# Redesigning a nanobody against a cellobiose-specific IIB component

The target was the IIB component of a cellobiose-specific phosphotransferase system from Thomasclavelia ramosa, or possibly one domain of it. The binder was a 118-residue nanobody, numbered here sequentially along its chain.

Target sequence: MDKIQQIIPKYKRKGFSKMKKIVLLWDTEIPSDFFVEKLIEESEKGSVKCEIQAYSIAEALENRIDADVVLLSPLICFEQIKIERLVRCPVDIIGIGAYALFDVKAILLKAFDAMRKKRI

Starting nanobody: QVQLQESGGGLVQAGGSLRLSCAASGTTFSRDNFGWYRQAPGKEREFVATILSRGITFYADSVKGRFTISRDNAKNTVYLQMNSLKPEDTAVYYCAVGILRPGIRSYWGQGTQVTVSS

In silico complex, binder last:
């Protein structure tokens, strides 16, 4: 399976768990493929299946976002209110300390904490 | 092999200044993110300051205006200038590097003690 194809999870029917959709929004500075790949690897260590995608803020403003949570890069934190008006899911900001070190575990924990606060 | 060596810690009276240094090797230095983090006794490690690969800096609110992070690419060294020190700045200070390529990794130094007495 190549890296550009998403793995189709288990057959979807009533009663099966839904995959969580995590969207990261950032400026154009970080290569999204490497970051998303490492986030996916870290998420596979846990029990919750995740679909993880990263967009630039420009791409997000031009397209519909389908997500259970949106995390913003700290470099674009001023966009939080605008994104909150475009989505129905929680929107939070990646901590600058975790961002600077590319701390994928801390970033995933932030995403799950944000989803938990909204009661899915 | 990435190595980070901090120096410049010590004992200082409140209101004083210290400069921490972090000598880096085994990195592409100018293309990596560097930061300072600290851990006081009985507390969790906290972010202090970062200088990103593009030179953009961020500071924790508790240190803004007092601390300055900088780098010297010729010496592969990151500095933290700490002015107007307070007893609550007492902690072990760690240098850390975030490396994006060839894979995402972070590395930590061993830490240097800063003690600010009243």
């Amino acid at each position: 399976m190549d890296k550009i194809q998403q793995i189709i999870p288990k057959y979807k029917r009533k009663g099966f768990s839904k995959m969580k959709k995590i969207v990261l929004l950032w400026d154009t500075e970080i290569p999204s493929d490497f970051f998303v790949e490492k986030l996916i690897e870290e998420s596979e260590k846990g029990s919750v299946k995740c679909e993880i995608q990263a967009y630039s803020i420009a791409e997000a403003l031009e397209n519909r976002i389908d997500a259970d949570v949106v995390l913003l890069s700290p470099l674009i934190c001023f966009e939080q209110i605008k994104i909150e008006r475009l989505v129905r899911c929680p929107v939070d900001i990646i901590g600058i300390g975790a961002y600077a070190l590319f701390d994928v575990k801390a970033i995933l924990l932030k995403a799950f904490d944000a989803m938990r606060k909204k009661r899915i | 092999q990435v190595q980070l060596q901090e120096s410049g810690g010590g004992l200082v009276q409140a209101g004083g200044s210290l400069r921490l240094s972090c000598a880096a090797s085994g990195t592409t230095f100018s293309r990596d993110n560097f930061g300072w983090y600290r851990q006081a006794p009985g507390k969790e490690r906290e972010f202090v300051a970062t200088i990103l690969s593009r030179g953009i800096t961020f500071y924790a609110d508790s240190v803004k205006g007092r601390f300055t992070i900088s780098r010297d690419n010729a010496k592969n060294t990151v500095y933290l200038q700490m002015n107007s020190l307070k007893p609550e700045d007492t902690a072990v200070y760690y240098c850390a590097v975030g490396i994006l390529r060839p894979g995402i990794r972070s590395y930590w130094g061993q830490g240097t003690q800063v003690t600010v007495s009243s």

The site centred on the target's largely nonpolar helical stretch from Ile96 to Leu101 and the adjoining loop residue Phe102, with acidic Asp27 and Glu29 in another loop. The nanobody met it with all three CDRs and framework residues Tyr37, Phe47 and Trp108.

All structures and binding effects here are predictions, and none was measured. Each design was compared with its parent sequence, the best up to that point.

## 1. Asn33 to Gly and Arg101 to Met

This design underperformed severely in silico and gave no reliable pose. In the parent, CDR1's Asn33 lay against the target's Ala100 and hydrogen-bonded to its backbone, while CDR3's Arg101 had no stable partner. Glycine has no side chain to make that bond, a plausible cause, although methionine may have contributed.

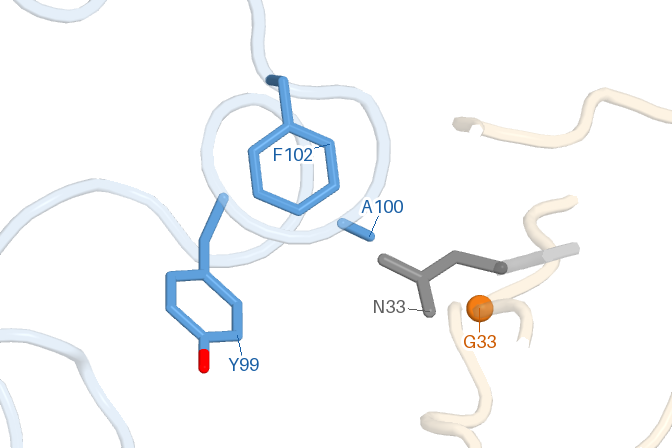
Asn33 to Gly, with the old side chain gray, the new residue orange and target Tyr99, Ala100 and Phe102 blue. In every panel, a dashed line is a polar contact in that particular model; the text counts only contacts that most of the models share.

## 2. Asn33 to Phe and Arg101 to Lys

The pair fell far below the parent in silico, without a dependable model of the complex. Lysine preserved the charge at 101, so suspicion fell on phenylalanine, whose bulky ring cannot replace an amide's hydrogen bond to the target backbone.

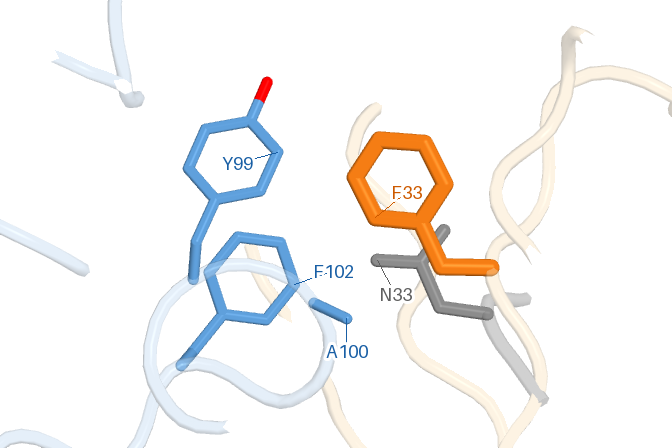
Asn33 to Phe, with target Tyr99, Ala100 and Phe102.

## 3. Arg54 to Leu and Ala96 to Leu

These substitutions underperformed in silico. CDR2's Arg54 had formed salt bridges with target Asp27 and Glu29, whereas leucine only grazed Glu29. CDR3's Leu96 still packed against target Leu101, and binder Ile104 gained target Phe34. However, the binder's Tyr37 lost its hydrogen bond to the target's Gly97 backbone, and its Thr50 and Trp108 lost packing on target Ile96 and Leu101, respectively. Lost charge pairing and crowding could both have mattered.

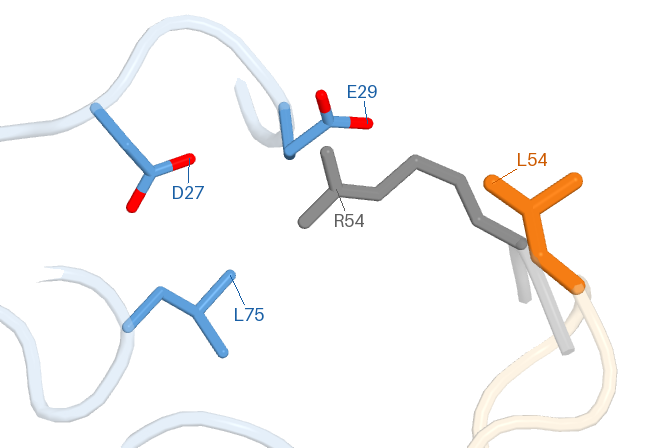
Arg54 to Leu, with target Asp27, Glu29 and Leu75.

## 4. Arg54 to Lys and Leu100 to Thr

In silico, the design was about level with the parent and was not kept. Lysine retained a salt bridge to target Glu29, though not to Asp27, and CDR3's Thr100 packed on target Phe102 as leucine had. A long, positive side chain at 54 apparently sufficed.

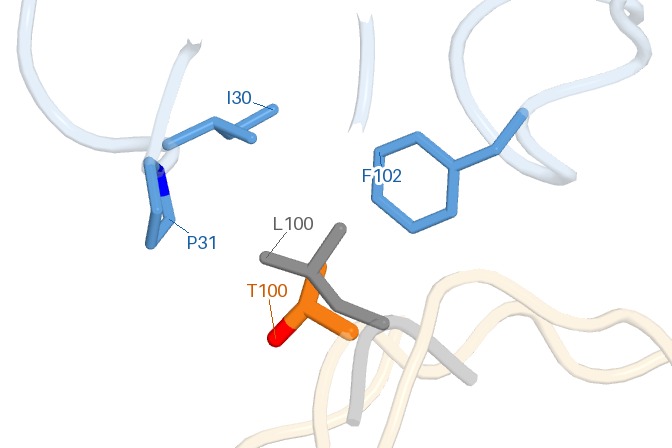
Leu100 to Thr, with target Ile30, Pro31 and Phe102.

## 5. Asn33 to Val and Gly98 to Ile

Here the design underperformed heavily in silico, and no pose could be trusted. Valine removed the amide at 33. CDR3's Gly98 had just skimmed target Ala100, Leu101 and Phe102, so a branched side chain there may have had nowhere to go.

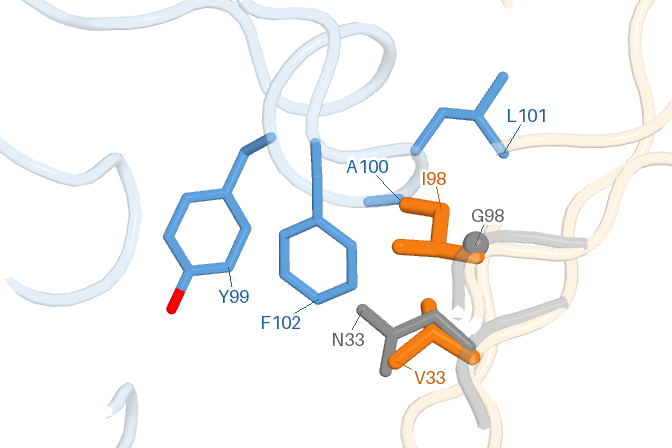
Asn33 to Val and Gly98 to Ile, laid onto the parent's pose, with target Tyr99, Ala100, Leu101 and Phe102.

## 6. Asn33 to Tyr and Arg54 to Lys

A large drop in silico followed, with no convincing pose. Lys54 had been tolerated in design 4, making tyrosine the likelier cause. Its hydroxyl can hydrogen-bond, but probably reaches too far to stand in for asparagine at the target's Ala100.

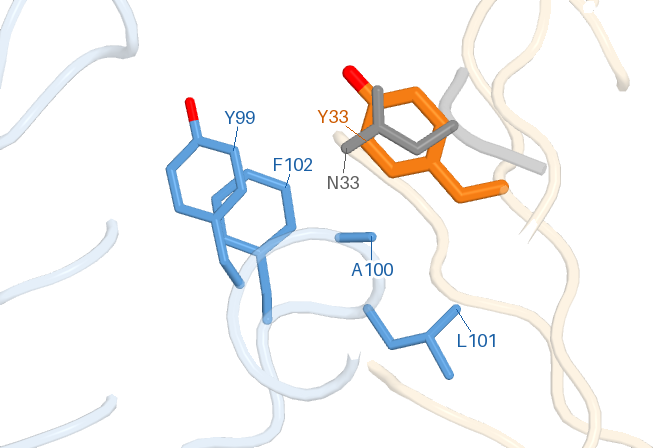
Asn33 to Tyr, with target Tyr99, Ala100, Leu101 and Phe102.

## 7. Gly98 to Gln and Ser106 to Arg

This CDR3 pair markedly underperformed the parent in silico, leaving the binding geometry unresolved. Both original residues were small and close to target Leu101, with Ser106 packed against it. Long polar replacements may have crowded that nonpolar surface.

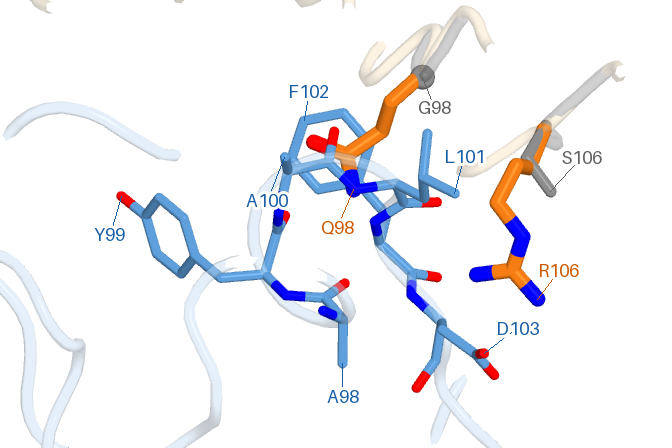
Gly98 to Gln and Ser106 to Arg, laid onto the parent's pose, with target Ala98 through Asp103.

## 8. Asn33 to Ile and Val97 to Leu

The result in silico was far poorer than the parent, with no credible complex. CDR3's Val97 had only brushed target Leu101, and leucine was a modest enlargement. Isoleucine, though close to asparagine in size, cannot hydrogen-bond through its side chain, which again suggested that polarity mattered at 33.

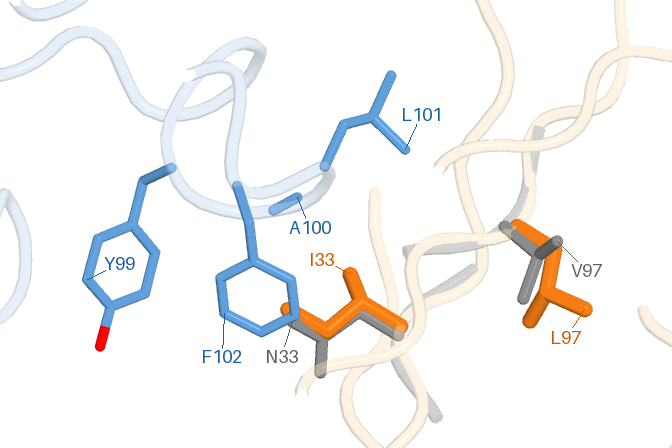
Asn33 to Ile and Val97 to Leu, laid onto the parent's pose, with target Tyr99, Ala100, Leu101 and Phe102.

## 9. Asn33 to Phe and Ile99 to Arg

The design underperformed by a wide margin in silico and could not be placed reliably. CDR3's Ile99 had made only glancing contact with target Phe102. Since Phe33 had accompanied a similar collapse in design 2, little could be inferred about the arginine.

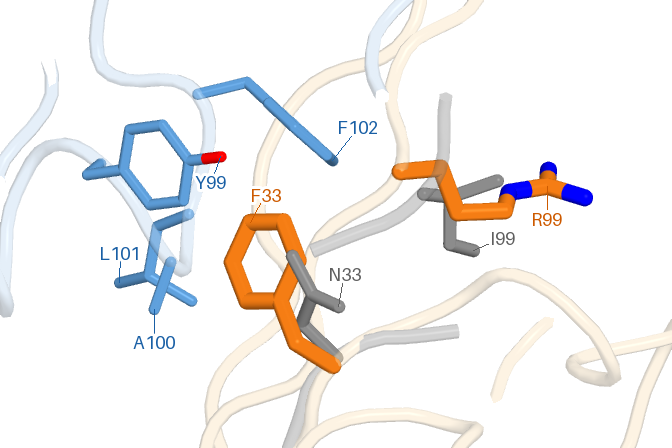
Asn33 to Phe and Ile99 to Arg, laid onto the parent's pose, with target Tyr99, Ala100, Leu101 and Phe102.

## 10. Leu100 to Arg and Ile104 to Leu

These CDR3 substitutions roughly matched the parent in silico and were not retained. Arg100 still packed on target Phe102, perhaps through its aliphatic stem. Leu104 kept isoleucine's contacts with target Phe35 and Phe102, but traded packing on Lys38 for a hydrogen bond from its own backbone. Binder Leu52 also reached target Leu75, with no net benefit evident.

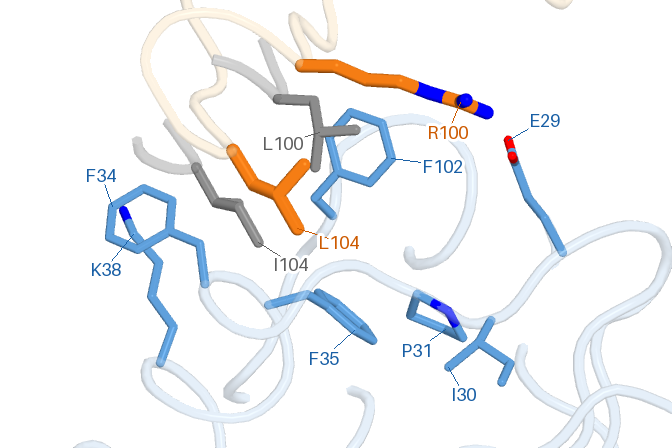
Ile104 to Leu and Leu100 to Arg, with target Glu29, Ile30, Pro31, Phe34, Phe35, Lys38 and Phe102.

## 11. Phe58 to Leu and Arg101 to Glu

This design outperformed the parent in silico and replaced it. CDR2's Leu58 covered target Leu75 and Ile96 as phenylalanine had, so that patch did not require a ring. Glu101 made a faint contact with target Ser32. Binder Leu52 gained target Tyr99, while binder Thr50 lost target Ile96. CDR2 may have settled more favorably, but the charge reversal could equally have helped.

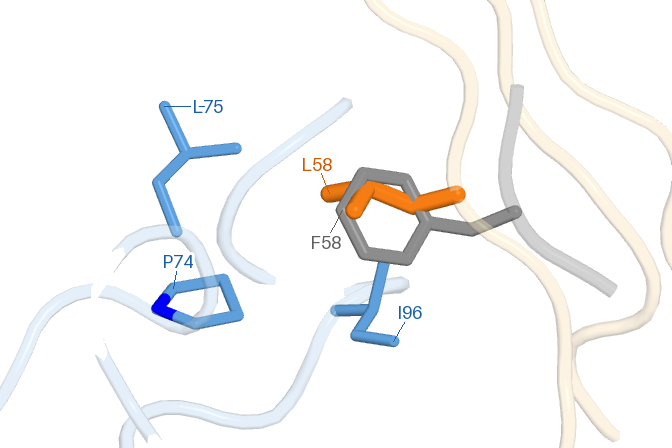
Phe58 to Leu, with target Pro74, Leu75 and Ile96.

## 12. Leu52 to Val and Gly98 to Ile

Against the new parent, the pair underperformed drastically in silico and yielded no trustworthy pose. CDR2's Leu52 had spanned target Leu75, Tyr99 and Ala100, which the shorter valine might not manage. As in designs 5 and 7, filling position 98 was also suspect.

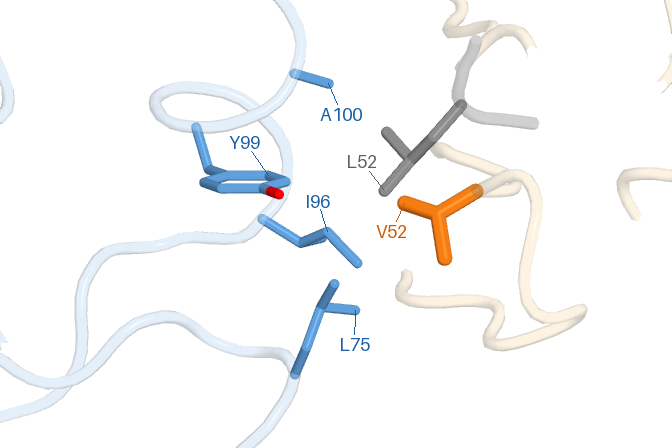
Leu52 to Val, with target Leu75, Ile96, Tyr99 and Ala100.

## 13. Arg54 to Val and Pro102 to Leu

The parent outperformed this design in silico. Its Arg54 had packed on target Glu29 and formed a salt bridge, whereas valine scarcely reached that residue. In CDR3, Leu102 lost proline's slight contact with target Phe34. As in design 3, a nonpolar residue seemed ill-suited to the acidic loop, though losing proline's rigidity may also have hurt.

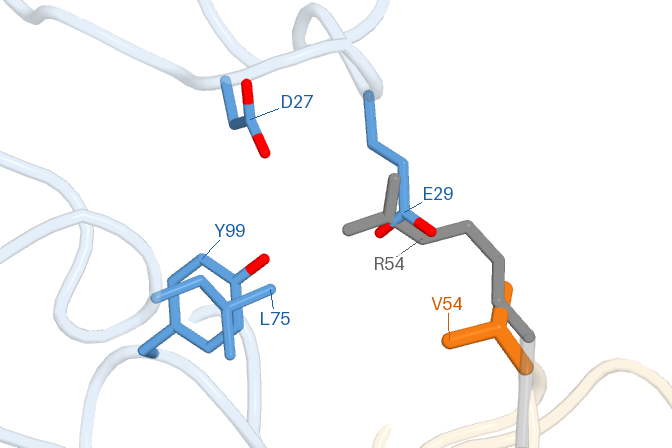
Arg54 to Val, with target Asp27, Glu29, Leu75 and Tyr99.

## 14. Ile56 to Val and Pro102 to Met

Together these underperformed in silico. Shortening CDR2's Ile56 reduced its packing on target Leu75 to a marginal touch, while Met102 grazed target Phe34 much as proline had. Either poorer coverage of Leu75 or a looser CDR3 could explain the decline.

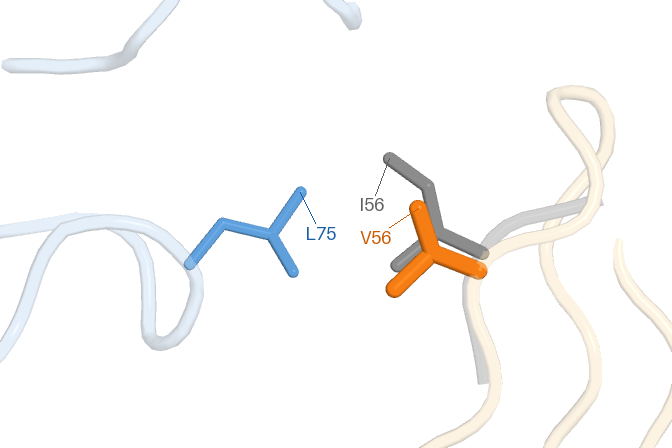
Ile56 to Val, with target Leu75.

## 15. Ala96 to Trp and Ile99 to Tyr

In silico, this aromatic pair underperformed badly. Trp96 added target Ala100 to the existing Leu101 contact, and Tyr99, like isoleucine, only skimmed target Phe102. Binder Tyr37 lost its hydrogen bond to the target's Gly97 backbone, as in design 3, suggesting that bulk at 96 disturbed the neighboring framework contact.

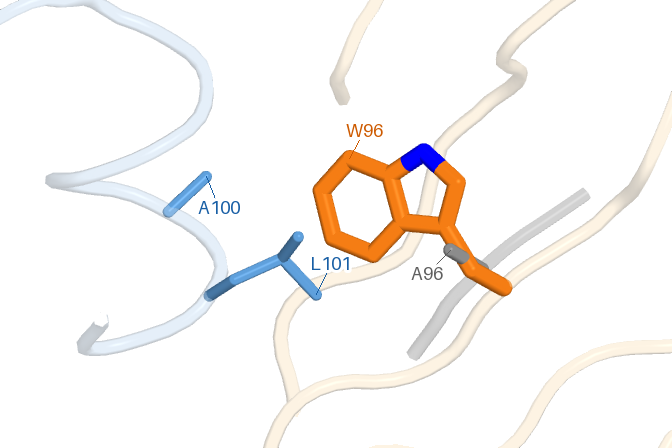
Ala96 to Trp, with target Ala100 and Leu101.

## 16. Asp32 to Asn and Arg105 to Thr

The design outperformed its parent in silico and was carried forward. Neither aspartate nor asparagine at CDR1 position 32 held a stable target contact. Arg105 had none either, but threonine packed against target Phe34 and Phe102, while binder Ile104 gave up that phenylalanine at 102. A compact, methyl-bearing side chain plausibly suited these rings, although an indirect effect of Asn32 could not be excluded.

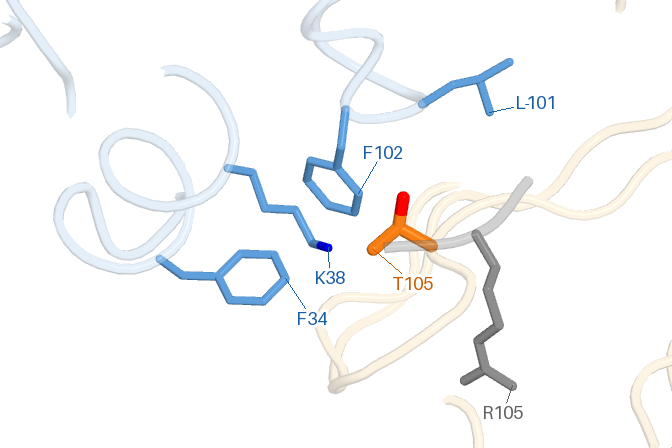
Arg105 to Thr, with target Phe34, Lys38, Leu101 and Phe102.

## 17. Ala96 to Pro and Leu100 to Ile

These substitutions underperformed sharply in silico and were discarded. Pro96 still packed on target Leu101, but proline lacks a backbone NH and may have strained the base of CDR3. The parent's Leu100 had contacted target Ile30, Pro31, Phe34 and Phe102; isoleucine kept the phenylalanines and added Phe35, but lost Ile30 and Pro31. The contacts alone did not explain so large a decline.

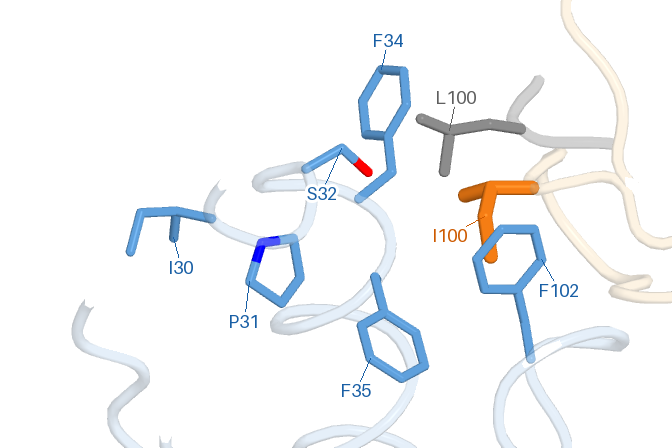
Leu100 to Ile, with target Ile30, Pro31, Ser32, Phe34, Phe35 and Phe102.

## What the predictions favor

Design 16 was the best overall, carrying Asp32 to Asn, Phe58 to Leu, Arg101 to Glu and Arg105 to Thr. It far outperformed the starting nanobody in silico, with a moderately confident predicted interface.

Final nanobody: QVQLQESGGGLVQAGGSLRLSCAASGTTFSRNNFGWYRQAPGKEREFVATILSRGITLYADSVKGRFTISRDNAKNTVYLQMNSLKPEDTAVYYCAVGILEPGITSYWGQGTQVTVSS

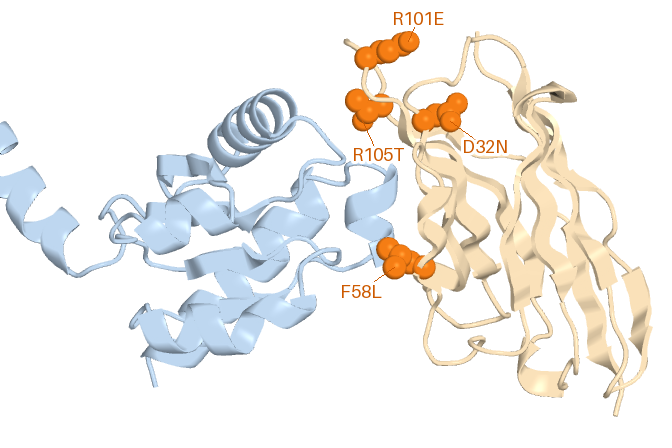
The final complex, with the target pale blue, the binder pale orange and side chains that differ from the start as orange spheres.

Because substitutions came in pairs, each positional preference is an inference. At the centre, the predictions favored hydrogen bonds from binder Asn33 and Tyr37 to the target backbone at Ala100 and Gly97, with binder Phe47, Thr50, Ala96 and Trp108 packed along the same helical stretch.

Around that centre, they favored aliphatic residues at binder positions 52, 56 and 58 to cover target Leu75 and nearby Ile96 and Tyr99. The target's Phe34 and Phe102 were well served by the binder's Leu100 and compact Thr105, although threonine and arginine at 100 had been tolerated in the starting background. Position 54 did best with arginine or lysine facing target Glu29, though the final Arg54 engaged it by packing and a backbone hydrogen bond, without a salt bridge.

The predictions argued against replacing the binder's Asn33, adding a large side chain at Gly98, or putting bulk or proline at Ala96. More tentatively, they disfavored a nonpolar residue at 54, shortening 52 or 56, and giving up Pro102.